# Shaping a minibinder against Cas2

A lone tryptophan sits in a strand at the very start of the bacterial CRISPR-associated endoribonuclease Cas2. It belongs to a surface that mixes aromatic rings with lysines and arginine, and that surface was the target for a helical minibinder of 90 residues.

Target sequence: MWLIALFDLPTDTPEARRAYTSFRKQLLKSGFKMLQYSVYARYCPSEEKAKVHHNRIQRVLPPDGEVRVMSLTDAQFAKMKIFHGKTRGAPERVPDQIEMF

Starting binder: GELSEEEKKELAKFLKEEGEKTIEEVAEELRKRLKSEKALKELEEKAEDYREQVVGMAKSIDEGKFNNPELARSMLRDMLNNIRRVLAEQ

A script chose the mutations, and each trial was built on and compared with the best design so far, called the baseline. All structures and outcomes here were predicted by a model, and none has been tested experimentally.

## Trial 1: I83L+R85W

Ile83 and Arg85 lay in the binder's third helix. The starting design could not be placed reliably on Cas2, so neither had assignable contacts.

The modelled interface improved, and this variant became the baseline. Trp85 lay against target Lys25 and Lys29, while Leu83 made no consistent contact. Removing a positive charge near those lysines may have eased repulsion, though the effects of the two mutations could not be separated.

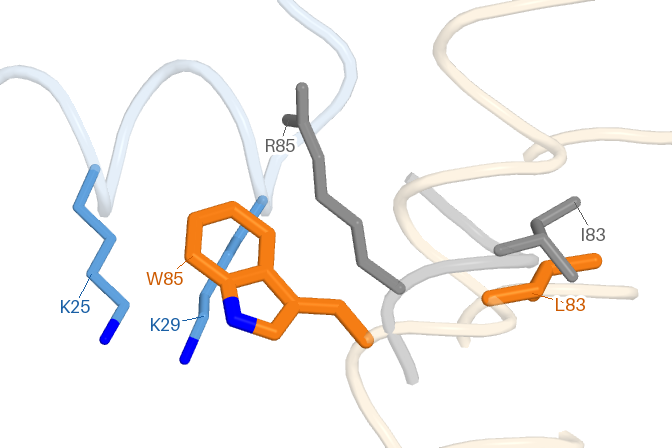
R85W and I83L near target Lys25 and Lys29, with the old binder laid onto the new pose, old side chains in gray, new ones in orange and target residues in blue. Each close-up shows one of several predicted models, with close polar atoms joined by dashes; the discussion ignores those that don't recur across predictions.

## Trial 2: E52I+D78E

Glu52, in the binder's second helix, formed a salt bridge with target Lys49. Asp78, in the third, rested against target Lys33 and paired with its charge.

The variant ranked far lower and had no dependable binding pose. Isoleucine cannot form a salt bridge, and glutamate holds its charge farther out than aspartate does. Either change could have upset a pairing with lysine.

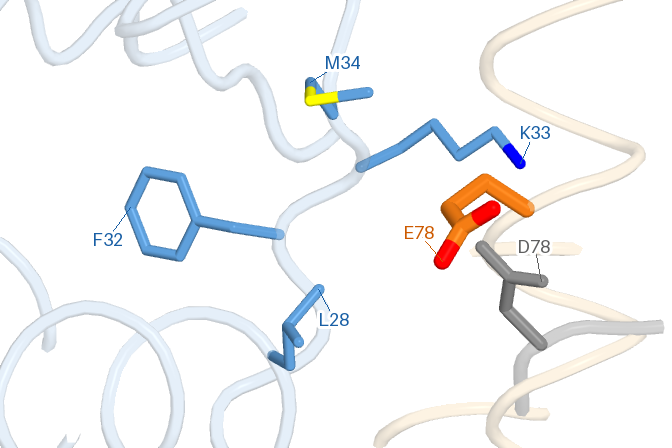
D78E laid onto the earlier pose, beside target Leu28, Phe32, Lys33 and Met34.

## Trial 3: N82R

From the third helix, binder Asn82 made a hydrogen bond to the backbone of target Leu28.

Arginine was predicted to be very harmful, leaving the binder's position uncertain. A short amide can sit close to a backbone, whereas arginine probably brought too much bulk, along with a positive charge in a lysine-rich area.

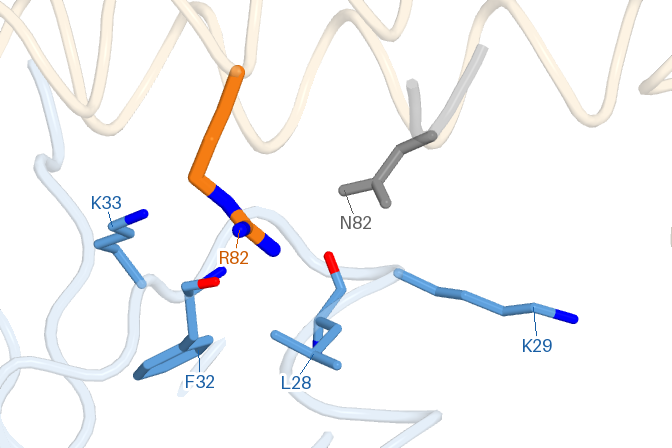
N82R superimposed on the earlier pose, with target Leu28, Lys29, Phe32 and Lys33.

## Trial 4: D49R+Y50I+Q53M

These mutations fell in the binder's second helix. Asp49 formed salt bridges with target Arg42 and Lys49, Tyr50 hydrogen-bonded to the backbone of target Lys29, and Gln53 lay against target Arg42 and Tyr43.

The combination came out far behind in the prediction, with no reliable complex. Reversing the charge of Asp49 beside basic partners was a plausible cause, but the other mutations also removed polar groups.

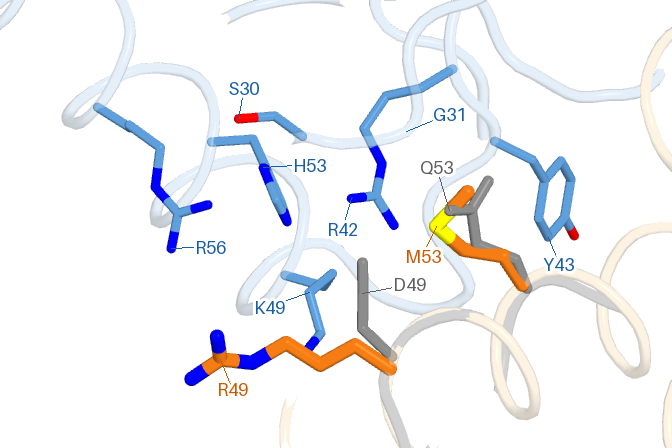
Q53M and D49R laid onto the earlier pose, near target residues including Arg42, Tyr43 and Lys49.

## Trial 5: F66M

Phe66, in the loop between the binder's second and third helices, touched the rings of target Trp2 and Phe77.

Methionine ranked higher and was carried forward. Met66 kept the contact with Trp2 but no longer had the one with Phe77. A flexible hydrophobic chain may have suited the loop better than a rigid ring, although the contacts alone did not explain the gain.

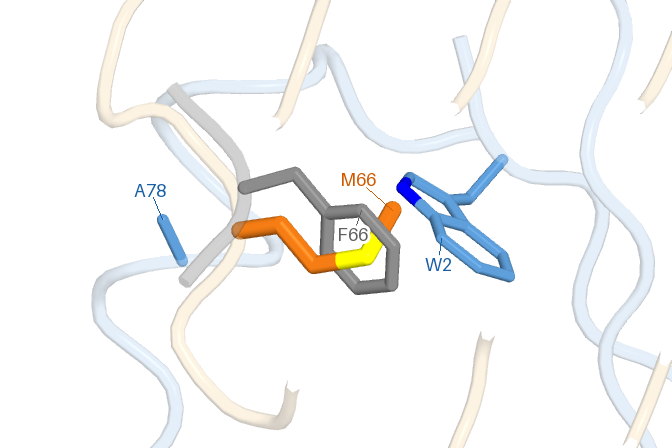
F66M beside target Trp2 and Ala78, with the old binder laid onto the new pose.

## Trial 6: Q53E+K65M+L71R

Binder Gln53 touched target Arg42 and Tyr43 and hydrogen-bonded to the latter's backbone. Lys65, in the loop, met target Asp74. Leu71, in the third helix, nestled among target Trp2, Lys33, Leu35 and Phe77.

The modelled interface deteriorated sharply, and no convincing pose remained. Arg71 would have carried a charge into a largely hydrophobic patch, and Glu53 lacked glutamine's hydrogen-bond donor. Both were plausible costs, and K65M could have added to them.

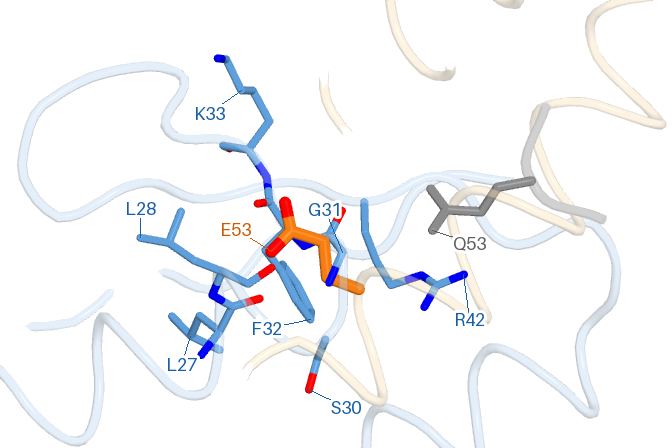
Q53E laid onto the earlier pose, among target residues including Gly31, Lys33 and Arg42.

## Trial 7: Q53F+S74Y+N82W

Aromatic rings replaced three polar binder side chains. Gln53 engaged target Arg42 and Tyr43, while in the third helix Ser74 hydrogen-bonded to target Lys33 and Asn82 to the backbone of target Leu28.

This set was expected to hurt badly, and the binder could no longer be placed with confidence. Crowding and lost hydrogen bonds were likely reasons, though no single mutation could be blamed.

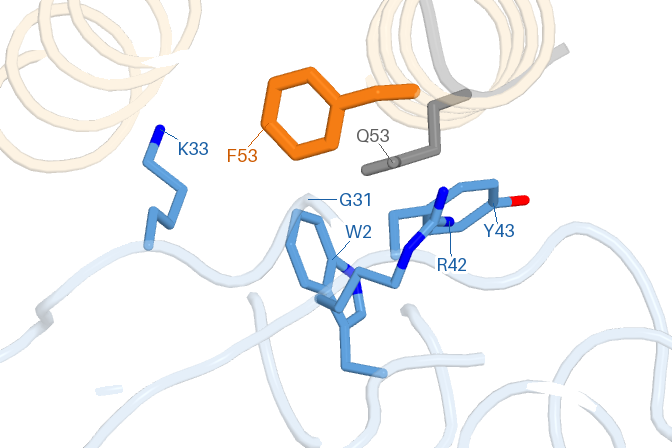
Q53F with target Trp2, Gly31, Lys33, Arg42 and Tyr43.

## Trial 8: M57V

Met57, in the binder's second helix, leaned on target Tyr43.

Valine came out behind in the prediction. It touched both Trp2 and Tyr43 of the target, but other contacts disappeared: binder Tyr50 lost its bond to target Lys29, Asn67 left target Ala78, and Leu71 left target Trp2. A short, branched side chain, less comfortable in a helix than methionine, may have disturbed the wider fit.

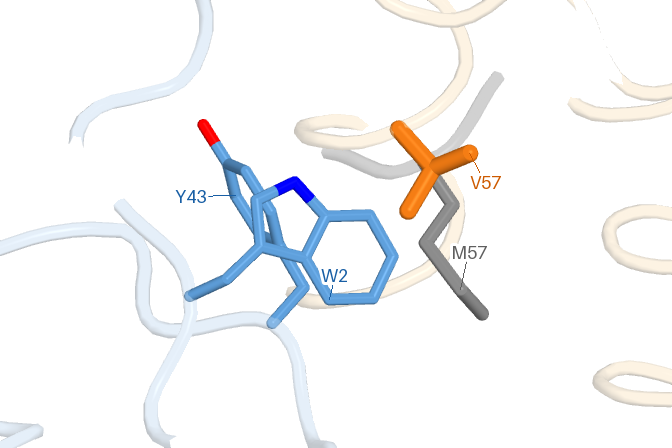
M57V next to target Trp2 and Tyr43.

## Trial 9: I61V

Ile61, in the binder's second helix, had no consistent contact with Cas2. Valine shortened it by one carbon.

The mutation was predicted to be helpful and joined the baseline. Val61 did not engage the target either. Meanwhile binder Met66 and Leu71 lost touch with target Trp2, and Leu71 also with target Lys33. These contacts did not account for the improvement, which may have arisen from packing within the binder.

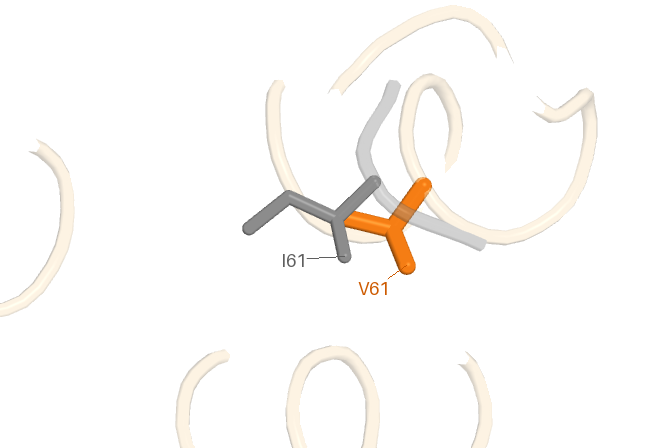
I61V, with no target residue near enough to be drawn.

## Trial 10: L30E+Y50R+M57V

Leu30, in the binder's first helix, had no regular partner on Cas2. Tyr50 now only grazed target Lys29 and Gly31, and Met57 still lay against target Tyr43.

The variant ranked lower. Its pose shifted, with Arg50 hydrogen-bonding to the backbone of target Leu28 and Val57 touching target Trp2 and Tyr43. Binder Gln53 and Lys65 gained bonds to the target backbone and Met66 reached target Phe77, but binder Lys46 and Ser74 lost their hydrogen bonds. Since M57V had hurt on its own, it may have been a burden here too.

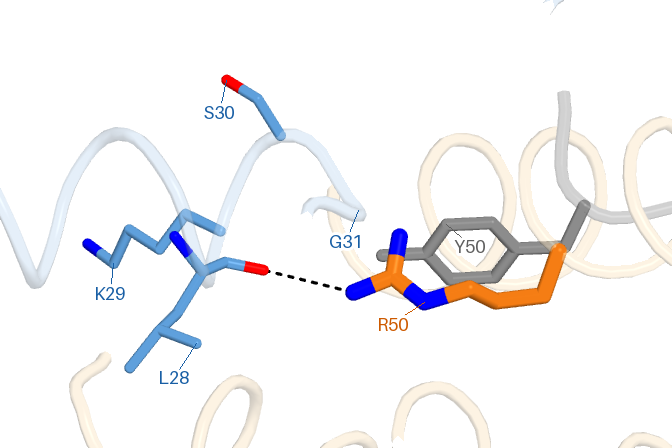
Y50R alongside target Leu28, Lys29, Ser30 and Gly31.

## Trial 11: Q53E

Binder Gln53, lying against target Arg42 and Tyr43, was exchanged for an acid of almost identical shape.

The prediction put this variant far behind. Glu53 formed a salt bridge with target Arg42 and touched target Tyr43 and Pro45, but binder Asp49 lost its own bridge to Arg42. Binder Leu71 also traded target Phe77 for Lys33. The new charge pair thus seemed merely to displace an existing one, while putting an acid where a neutral amide fitted better.

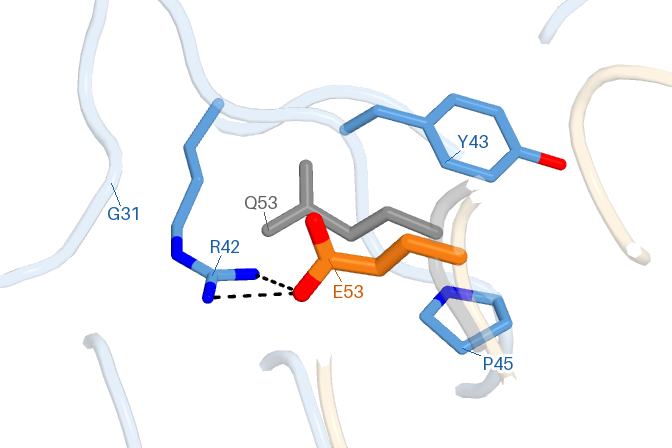
Q53E with target Gly31, Arg42, Tyr43 and Pro45.

## Trial 12: S74N+E89G

Binder Ser74 hydrogen-bonded to target Lys33. Glu89, near the end of the third helix, formed salt bridges with target Lys25 and Lys29.

Together the mutations were predicted to be very harmful. Asn74 only brushed Lys33, and Gly89 had no lasting contact. Losing an acid beside the lysines could have been costly, as could glycine's tendency to loosen a helix, but the share due to S74N remained unknown.

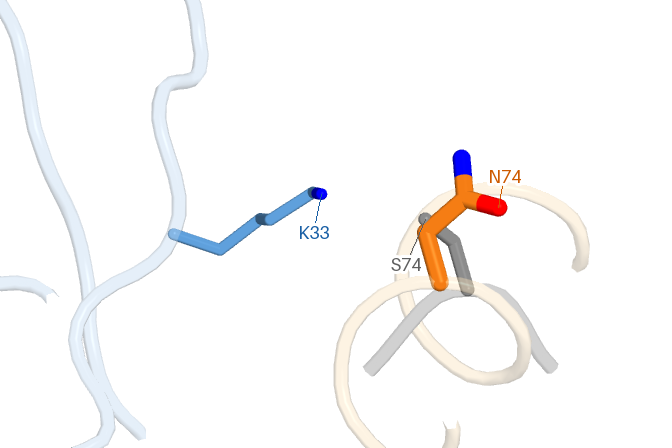
S74N beside target Lys33.

## Trial 13: K46Q+Q53L+E89R

Lys46, in the binder's second helix, hydrogen-bonded to the backbone of target Lys29. Gln53 touched target Arg42 and Tyr43, and Glu89 paired with target Lys25 and Lys29.

The modelled interface deteriorated greatly. Gln46 rested on target Lys29 and Leu53 on target Gly31 and Arg42, while Arg89 found no stable partner. A new salt bridge from binder Asp49 to target Arg56 did not make up the difference. The charge reversal at 89 and the missing amide at 53 were both reasonable suspects.

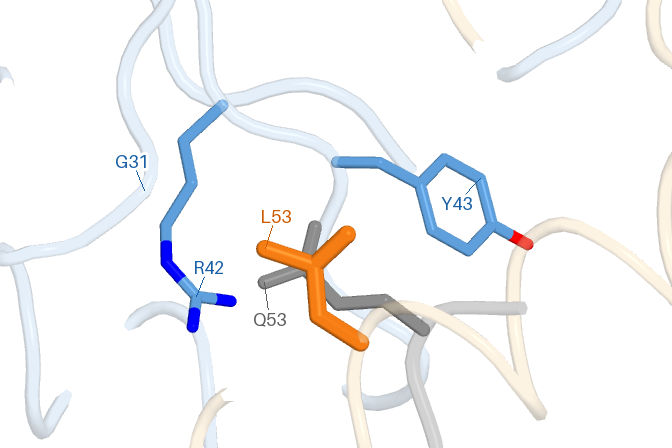
Q53L near target Gly31, Arg42 and Tyr43.

## Trial 14: Y50R+N82V+E89L

Binder Tyr50 lightly touched target Lys29 and Gly31, Asn82 bonded to the backbone of target Leu28, and Glu89 bridged to target Lys25 and Lys29.

This design ranked far lower and lacked a trustworthy pose. Valine and leucine cannot make the polar side-chain interactions of the residues they replaced. The set also shifted the binder's charge in the positive direction opposite a basic surface, which may have compounded the loss.

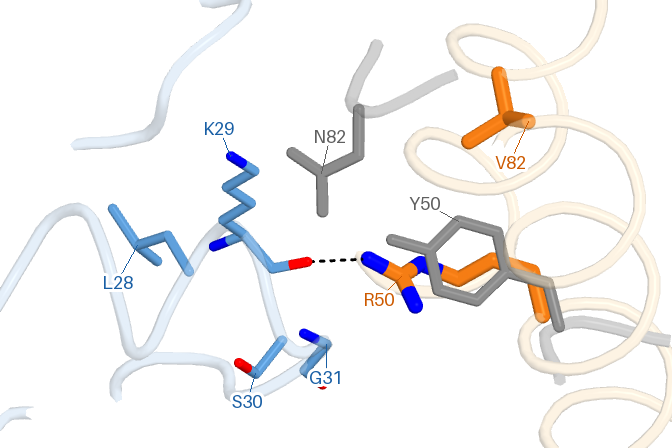
Y50R and N82V with target Leu28, Lys29, Ser30 and Gly31.

## Trial 15: W85D

Binder Trp85, introduced in the first trial, lay against target Lys29. Aspartate replaced its large ring with a small acid.

The mutation was predicted to be harmless but offered no clear gain, so the baseline kept tryptophan. Asp85 made no persistent contact, and binder Met66 regained target Trp2. The ring therefore looked dispensable, suggesting that the first trial's benefit came from removing Arg85, from adding Leu83, or from both.

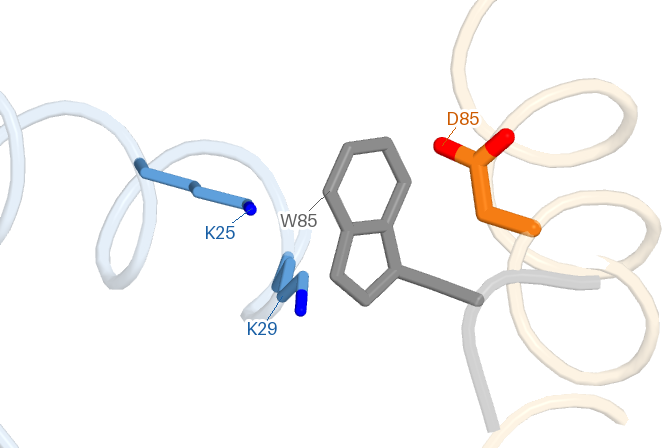
W85D near target Lys25 and Lys29.

## Trial 16: E52Y

Binder Glu52, the salt-bridge partner of target Lys49, was changed to tyrosine.

The mutation was expected to hurt severely, and the complex lost its well-defined arrangement. Tyrosine is bulkier and has no negative charge to offer a lysine. The isoleucine in trial 2 also lacked that charge, so both outcomes fitted the idea that this salt bridge helped position the binder.

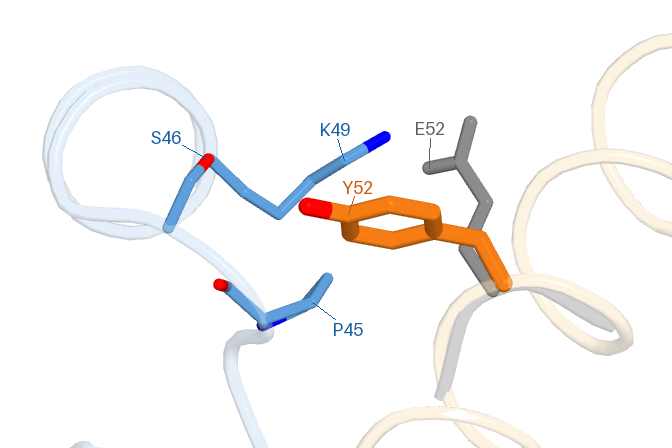
E52Y laid onto the earlier pose, beside target Pro45, Ser46 and Lys49.

## Trial 17: L30E+K46I+Y50R

Binder Leu30 had no consistent target contact, Lys46 bonded to the backbone of target Lys29, and Tyr50 skimmed target Lys29 and Gly31.

The trio came out ahead in the prediction and became the baseline. In a shifted pose, Ile46 pressed against target Lys29 and Arg50 hydrogen-bonded to the backbones of target Leu28 and Lys29, while Glu30 stayed out of the interface. Binder Glu42 gained a salt bridge to target Lys29, and Gln53 a bond to the backbone of target Gly31. In exchange, binder Ser74 and Met75 let go of target Lys33, and Lys65 eased away from target Asp74.

Trial 10 had also included L30E+Y50R, so the difference lay in adding K46I, keeping Met57, or both. Isoleucine may have helped by covering the hydrocarbon stem of target Lys29 while removing a like charge beside it.

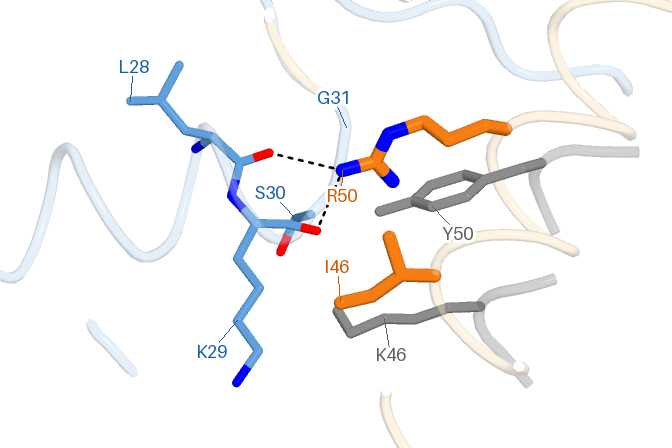
Y50R and K46I alongside target Leu28, Lys29, Ser30 and Gly31.

## Trial 18: D78T

In this baseline, binder Asp78 touched target Lys33 without forming a salt bridge.

Threonine ranked about level and was not adopted. It preserved the contact with Lys33, which binder Met75 also regained, so a charge at position 78 seemed unnecessary in this pose. Binder Asn82 lost its bonds to the backbones of target Leu28 and Phe32, suggesting that their loss could be tolerated or offset.

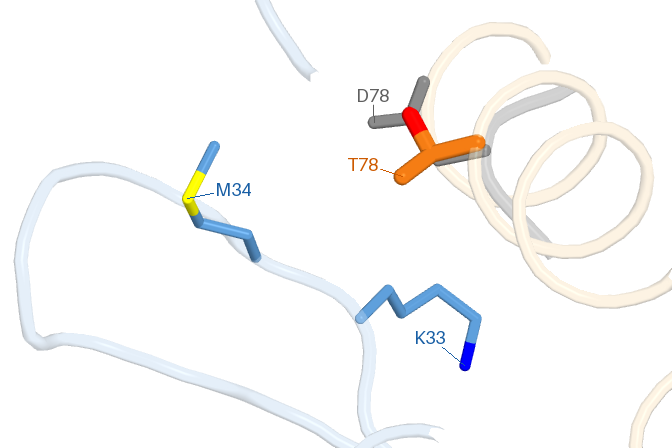
D78T next to target Lys33 and Met34.

## Trial 19: K65F

Lys65, in the binder's loop, made only glancing contact with target Asp74, Ala75 and Ala78.

With phenylalanine, the modelled interface deteriorated sharply. Phe65 settled against target Asp74 and Ala75, and binder Asp78 gained a salt bridge to target Lys33. However, binder Glu42 and Ile46 lost their packing against target Lys29, and Met75 left target Leu35. The ring may have tilted the binder away from those contacts, and it also removed a positive charge near an acid.

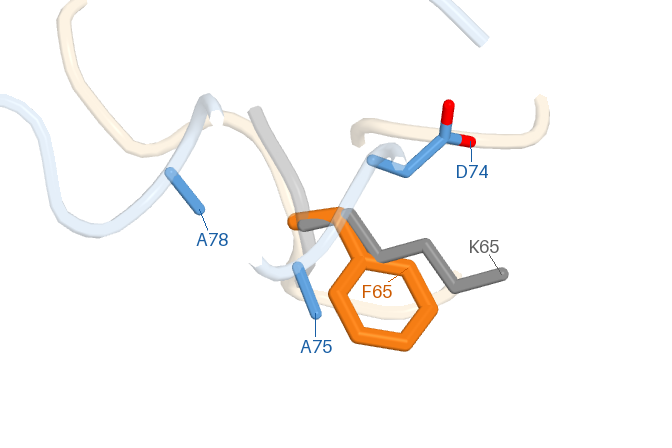
K65F near target Asp74, Ala75 and Ala78, with the old binder laid onto the new pose.

## The resulting design

The best design was the one from trial 17, carrying L30E+K46I+Y50R+I61V+F66M+I83L+R85W. It ranked far higher than the start and had a confidently predicted interface.

Final binder: GELSEEEKKELAKFLKEEGEKTIEEVAEEERKRLKSEKALKELEEIAEDRREQVVGMAKSVDEGKMNNPELARSMLRDMLNNLRWVLAEQ

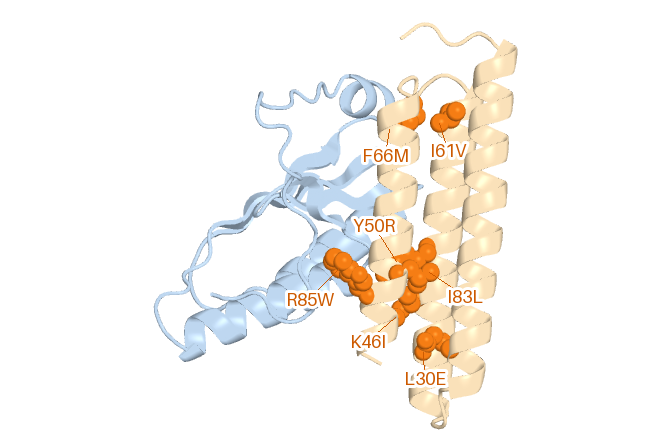
The whole final complex, with the target in pale blue, the binder in pale orange and side chains that differ from the start as orange spheres.

## What Cas2 wants from a binder

The predictions favored acids facing the target's basic residues: binder Glu52 with target Lys49, Asp49 with target Arg42 and Lys49, and Glu42 with target Lys29. Of these, only Glu52 was tested alone. Every variant that replaced binder Glu89 also fell far behind, though each carried other mutations.

Near the target backbone, the predictions favored hydrogen-bond donors. Binder Gln53 reached target Gly31 and Tyr43, and every variant without it ranked far lower, even one that gained a salt bridge. Binder Asn82 offered a compact amide to target Leu28 and Phe32. Arg50 bonded to target Leu28 and Lys29, but came out ahead only in the combination containing hydrophobic Ile46.

The target's hydrophobic surface, around Trp2, Leu35, Tyr43 and Phe77, was covered by binder Met57, Met66, Leu71 and Met75. Flexible nonpolar chains suited it, with methionine preferred to valine at 57 and to phenylalanine at 66. Elsewhere in the binder, positions 78 and 85 tolerated threonine and aspartate respectively, and valine at 61 helped without a direct contact.

The predictions argued against removing the binder's acid at 52, replacing its amide at 53, or placing arginine at 82 or phenylalanine at 65. Less directly, they disfavored positive charge at 49, 71 and 89. Several variants gained a local contact and still ranked lower, so each new contact had to be weighed against what the rest of the interface gave up.